Tuning a minibinder against an Oikopleura dioica autophagy-related protein

A tyrosine sits at the heart of the binding site on this autophagy-related protein from Oikopleura dioica, on a strand flanked by hydrophobic side chains and ringed by lysines and arginines. All structures and binding outcomes here are computed, not measured.

Target: MSSTDELAKFNSLTKDERVMSSGRIRAKYPSKVPIVLHRSAGNTAVPELSRFRYLVPVDLRVSELITVIRRNIKDSEFDESKSLFLIINNSVMPSSSQTVAELDQLYKNEDGFLYMNYSGENTFGA

Starting binder, 88 residues: MKAKGIKVLSLAQIGWGEPIVVKADLEVDGEVVKVFYDAKKKKITDILIFTRRLRKYRREIERFAEKIIKKFLKREREREREREREEQ

Folding the sequences together gives this model.
């Protein structure tokens, strides 16, 4: 199943269906967090990821998640010289040393997924 | 050139269904080294060596990491098959 089909299927879920999905995933993988990760709206300085959902270990740090994002962006021309930031709830930039466990505790959505956006250098004014 | 010892501190996969990345935290001569492995390309993409004296062991670290990551991925596939049976 292509990533475009998976995104469309995910977007068609109701809140109750997402709660059930995240609950099942969290029970199956208790040491991991289901993250939904999108490019910030209107940010064209950064290529898209090929996937939008990730199961990540609870002890993964923000800096390490950024490393993963850099290597999984579709355009290989996006290199280490370009800035990449994570944003949660369109307002919070977590520190590079925080763990996914800490972010999950603070910012987990009501539906059980942890939502994040990634952004390039031109992310001001969101 | 050989480090005095390499051992695994942790292994974790990142992905959805299928692994995309494996992160290996190793201890090399008492210091932490972090390795990122691309599961699709089947190669190490990043090695974070925070202690300069250990950088000369990069190739040894790569060989060790590839071995343990491949074993880990095999075990994770077996565990995933087990989970799928239990959900039946």
């Amino acid at each position: 199943m292509s990533s475009t089909d998976e995104l469309a299927k995910f977007n068609s879920l109701t809140k109750d269906e997402r709660v059930m999905s995240s609950g099942r995933i969290r029970a199956k993988y208790p040491s991991k967090v289901p993250i939904v990760l999108h490019r910030s709206a209107g940010n064209t300085a950064v290529p898209e990821l090929s996937r939008f959902r990730y199961l990540v270990p609870v002890d993964l740090r923000v800096s390490e998640l950024i490393t993963v994002i850099r290597r999984n962006i579709k355009d290989s021309e996006f290199d280490e010289s370009k800035s990449l930031f994570l944003i949660i709830n369109n307002s919070v930039m977590p520190s590079s040393s925080q763990t996914v466990a800490e972010l999950d505790q603070l910012y987990k959505n009501e539906d059980g997924f942890l939502y994040m956006n990634y952004s390039g250098e031109n992310t001001f004014g969101a | 050139m050989k480090a005095k010892g390499i051992k695994v501190l942790s292994l974790a996969q990142i992905g959805w269904g299928e692994p995309i990345v494996v992160k290996a935290d190793l201890e090399v001569d008492g210091e932490v080294v972090k390795v990122f492995y691309d599961a699709k390309k089947k190669k190490i993409t990043d090695i974070l060596i925070f202690t300069r004296r250990l950088r000369k062991y990069r190739r040894e670290i790569e060989r060790f990491a590839e071995k343990i990551i491949k074993k880990f991925l095999k075990r994770e596939r077996e565990r995933e098959r087990e989970r799928e049976r239990e959900e039946q």

The binder's first strand pairs with the tyrosine's strand through backbone hydrogen bonding from binder G15 to target L55. Binder W16 rests against target I25, P34, R53, L55 and the tyrosine, Y54. Each round mutates the incumbent, the best binder so far, and is judged against it.

Round 1. I14V shortens a first-strand side chain that touches target P57 and L60. Predicted affinity is essentially unchanged, and the incumbent stays. The valine meets target Y54 and V68 instead, perhaps trading one hydrophobic patch for a comparable one.

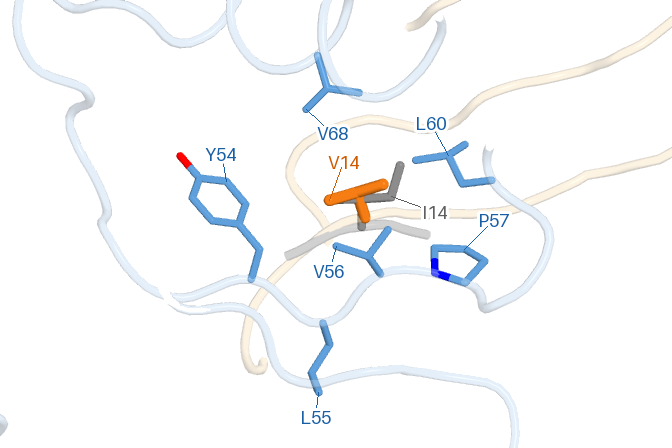
I14V near target Y54, P57, L60 and V68, with the old side chain gray, the new one orange and target residues blue. These views use one predicted model apiece and draw its polar contacts as dashes; some don't hold up in repeat predictions, and the text doesn't count them.

Round 2. I14L moves the branch point of the same isoleucine, again the partner of target P57 and L60. This variant underperforms badly in silico and is dropped. Leucine keeps P57 but exchanges L60 for target V56. Isoleucine and valine both branch at the beta carbon, which suits strands, so shape may matter more here than size.

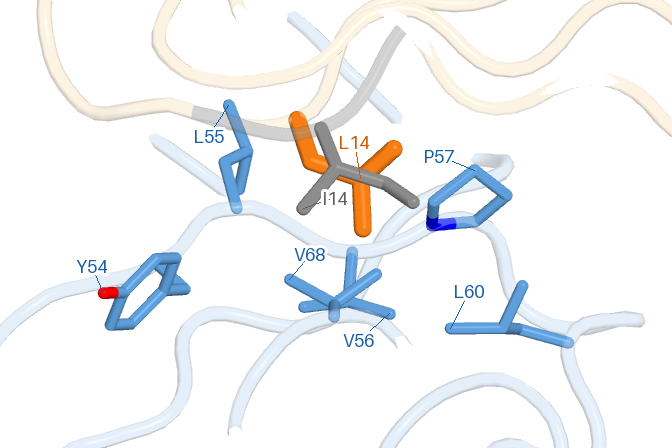
I14L beside target V56, P57 and L60.

Round 3. V21K puts a long, charged side chain on the second strand, where valine touches target V68. By the model, the variant is far less likely to bind, and V21 stays. No reliable pose emerges. Lysine probably fits poorly against a hydrophobic spot with target R71 nearby.

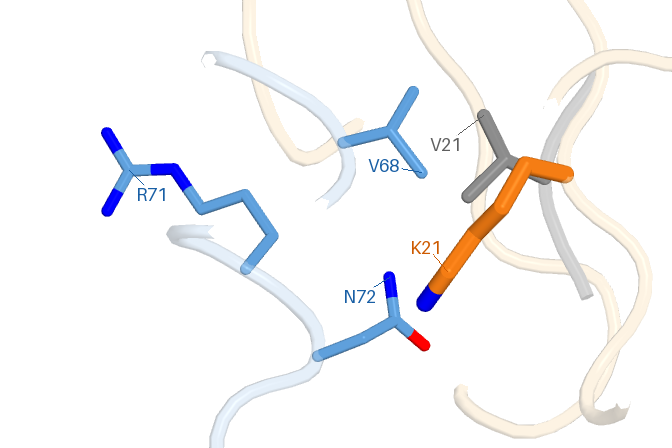
V21K laid onto the earlier pose, near target V68, R71 and N72.

Round 4. Q13R and I20L come together. Binder Q13 hydrogen-bonds through the backbone to target K32, while I20 lies against target R51 and Y54. Predicted affinity falls, so neither is kept. The arginine preserves the hydrogen bond but brings positive charge close to K32, and the leucine leaves R51 for target N72 while holding Y54. Either change could be responsible.

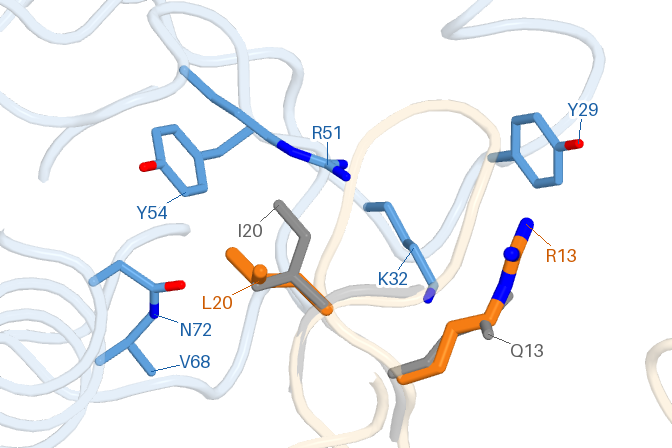
Q13R and I20L with target K32, R51, Y54 and N72.

Round 5. A12H and G15A enlarge two first-strand residues, the alanine touching target P57 and the glycine bonded to target L55. The pair underperforms in silico and is set aside. Both contacts survive, histidine adds a hydrogen bond to target D59, and binder I14 shifts from target P57 to Y54. The contacts do not explain the loss.

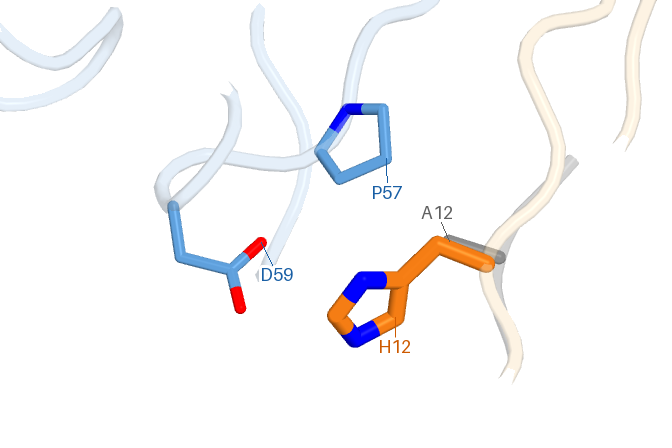
A12H beside target P57 and D59.

Round 6. A12I places a branched hydrophobic residue where alanine meets target P57. Predicted affinity drops sharply, and the alanine is retained. The model cannot place this binder with confidence; there may be too little room for such bulk beside the proline.

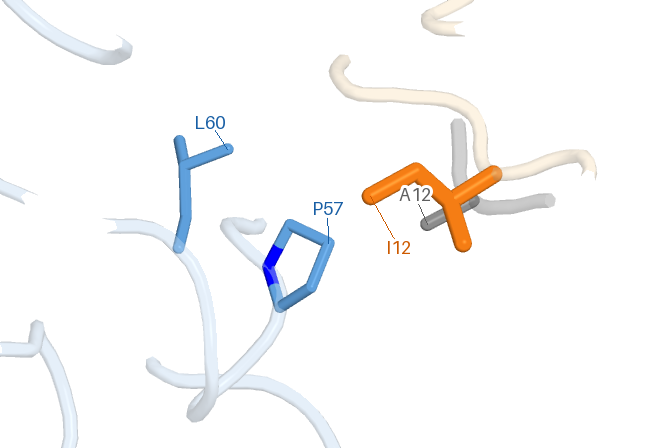
A12I near target P57 and L60.

Round 7. G15D adds an acidic side chain where glycine offers only its backbone bond to target L55. The variant is more likely to bind, by the model, and becomes the incumbent. Aspartate keeps that bond, leans on L55 and forms a salt bridge with target K32, plausibly reinforcing the strand pairing. Nearby, binder E18 pairs with target R51, binder I14 moves from target P57 to Y54, and binder W16 loses target P34.

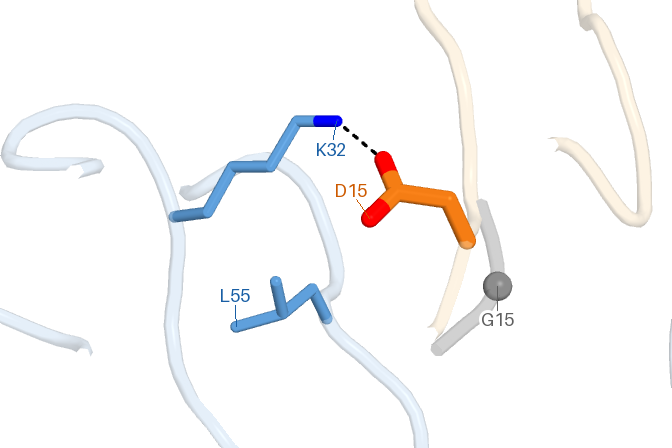
G15D with target K32 and L55.

Round 8. T45V swaps a hydroxyl for a methyl on the fourth strand, where threonine touches target R71. Predicted affinity falls, and threonine stays. Valine makes the same contact, so the cause is unclear, though a polar group may be the better neighbor for arginine.

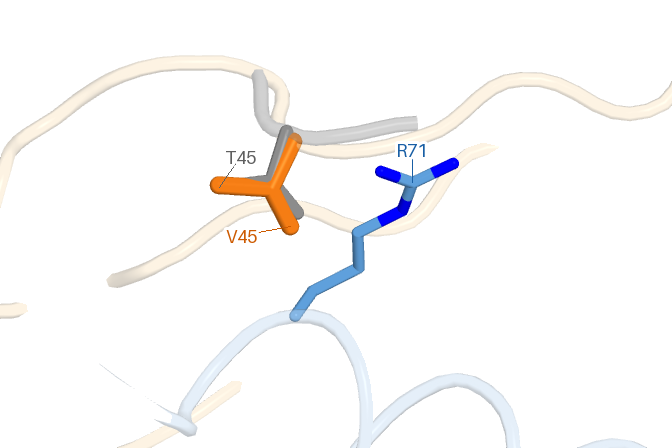
T45V beside target R71.

Round 9. I14V returns, now with E18F. In this incumbent, I14 touches target Y54, V56, L60 and V68, and the loop residue E18 forms a salt bridge with target R51. The double mutant underperforms by a wide margin in silico and is discarded. It has no dependable pose. Losing the salt bridge is one suspect, since I14V was tolerated earlier, but the isoleucine's surroundings have changed too.

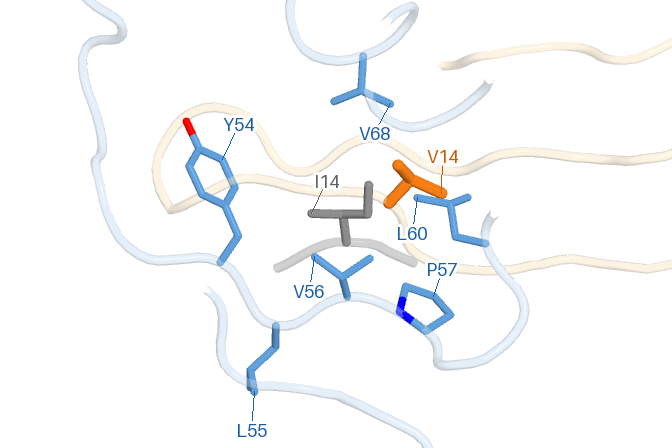
I14V laid onto the earlier pose, among target Y54, V56, L60 and V68.

Round 10. A12D introduces a negative charge at the alanine that touches target P57. The model finds this variant much less likely to bind, leaving the incumbent in place. The pose becomes uncertain. Target D59 is nearby and might repel the aspartate in this setting.

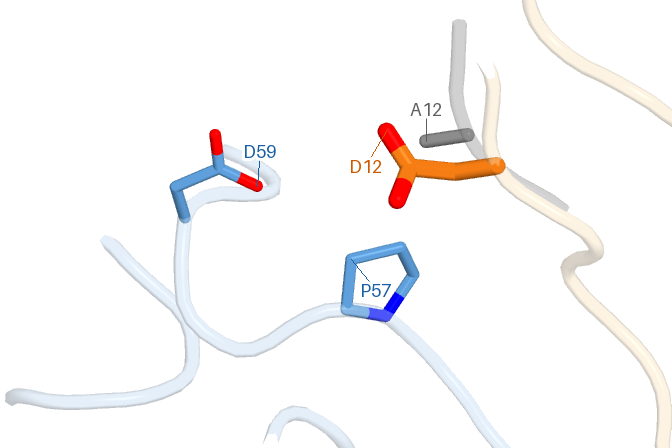
A12D near target P57 and D59.

Round 11. A12D is now combined with V21A, altering the residues that touch target P57 and V68, respectively. Predicted affinity rises, and both mutations enter the incumbent. Each new residue keeps its predecessor's partner, while binder D46 stops packing against target R71 but retains their salt bridge. V21A is the only difference from round 10, so the smaller side chain may let the binder settle in a way that accommodates D12. Its effect without D12 is untested.

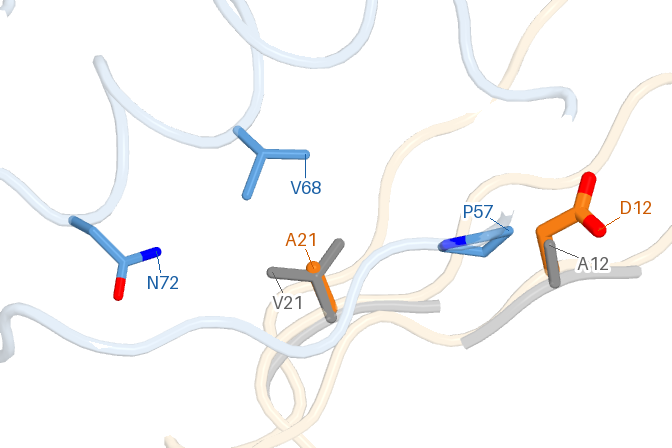
A12D and V21A with target P57, V68 and N72.

Round 12. L11V trims a first-strand residue with no lasting target contact. The variant performs about level with the incumbent in silico and is not adopted. Valine makes no steady contact either, which probably accounts for the indifference.

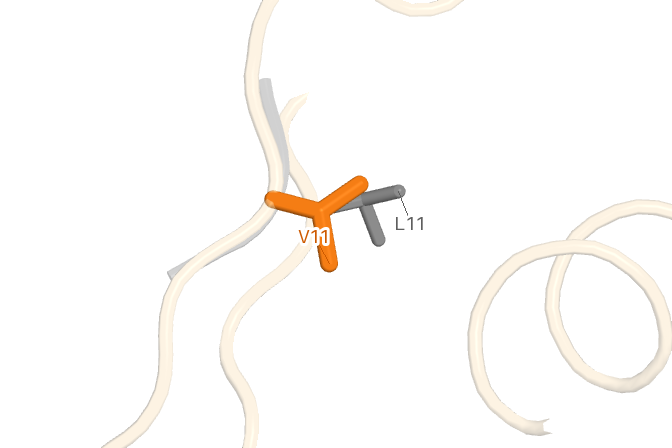
L11V, with no target residue close enough to draw.

Round 13. G17P alters the loop just after binder W16, and K43E reverses a charge on the fourth strand; neither original residue consistently touches the target. Predicted affinity falls steeply, and both are rejected. The replacements also lack steady contacts, but binder I14 slips from target Y54 and V56 toward P57. Proline may distort the loop, although K43E cannot be cleared of blame.

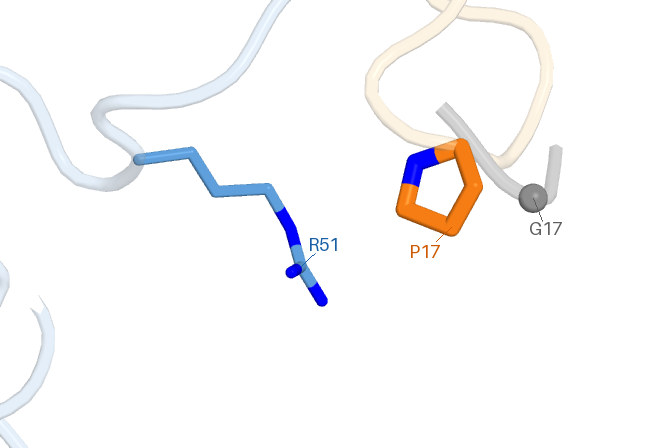
G17P near target R51.

Round 14. L11V is paired with K74E in the binder's helix, both at positions without regular target contacts. By the model, binding is about as likely as before, so the incumbent stands. Neither new residue engages the target, and a salt bridge appearing between binder D12 and target K32 brings no evident benefit.

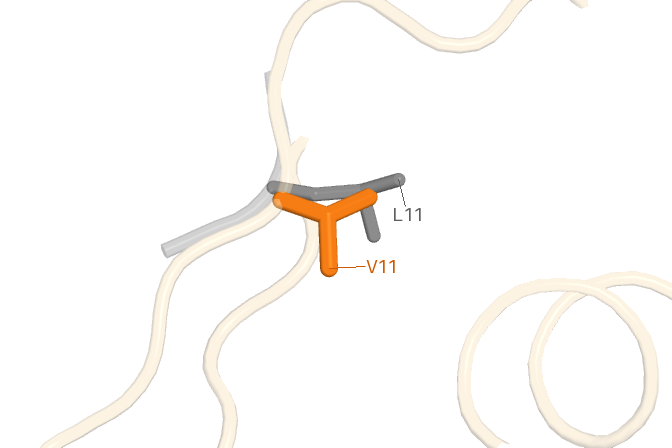
L11V, shown with no target residue in drawing range.

Round 15. D46E lengthens a fourth-strand acid that touches target T67, forms a salt bridge with target R71 and sits near the like charge of target E80. Predicted affinity holds steady, and D46 remains. Glutamate keeps T67 and R71 while clearing E80, suggesting that this repulsion costs little.

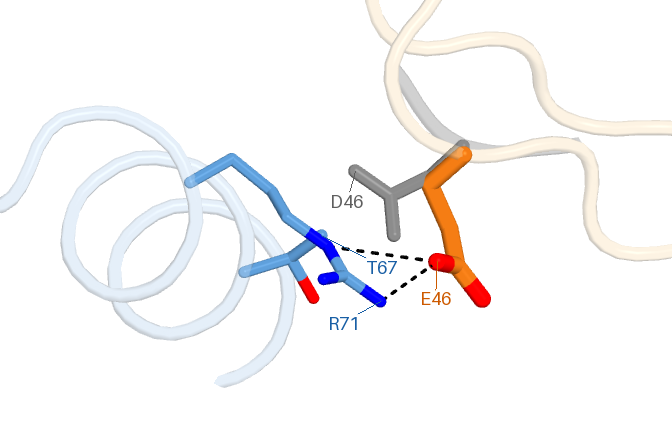
D46E with target T67 and R71.

Round 16. K40R exchanges one basic residue for another at a loop position with no steady target contact in the incumbent. The two designs are roughly tied in silico, and lysine is kept. Arginine approaches the positive charge of target R51, apparently at little cost.

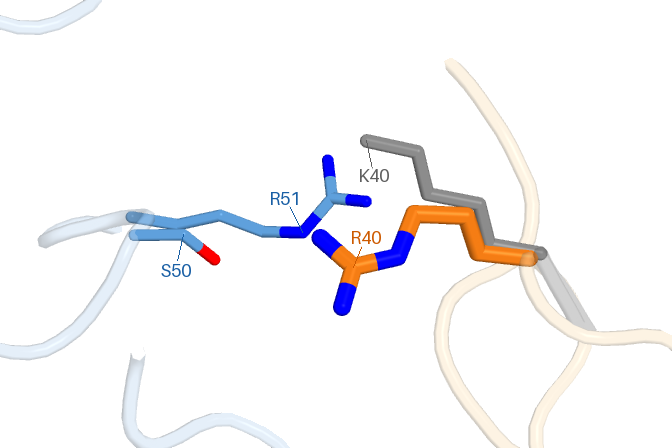
K40R near target S50 and R51.

The best design overall comes from round 11 and carries A12D, G15D and V21A. Its modelled interface is confident, and its predicted affinity is far above the starting binder's.

Final binder: MKAKGIKVLSLDQIDWGEPIAVKADLEVDGEVVKVFYDAKKKKITDILIFTRRLRKYRREIERFAEKIIKKFLKREREREREREREEQ

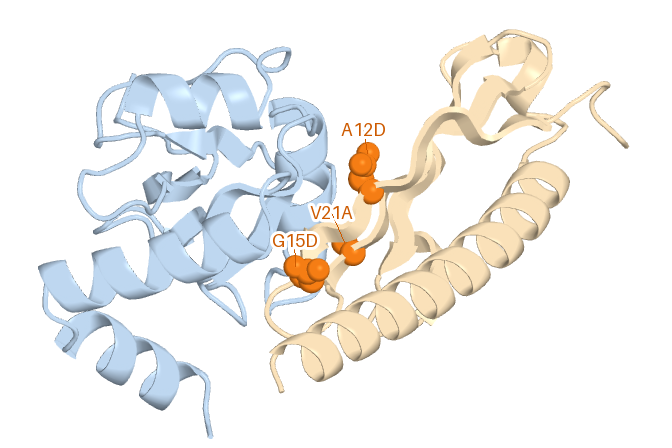
The final complex, with the target pale blue, the binder pale orange and side chains that differ from the start as orange spheres.

The predictions favor a binder strand paired with target L55, with aspartate at binder position 15 reaching target K32. Beside it, the beta-branched I14 covers target Y54, V56, L60 and V68, while binder W16 and I20 also gather around Y54. Binder position 21, facing target V68, does best with alanine when position 12, facing target P57, is aspartate.

Around that core, the favored design has threonine at binder position 45 and an acid at 46 for target R71. Though never varied, binder K23 and K34 pair with target E64, binder F36 covers target T67 and V68, and binder E80 and E87 pair with target K28.

The predictions argue against leucine at binder position 14, lysine at 21, valine at 45, isoleucine at 12, and D12 while V21 remains. The disfavored pairs Q13R with I20L, A12H with G15A, I14V with E18F, and G17P with K43E are also best avoided, though the fault cannot be pinned on either member.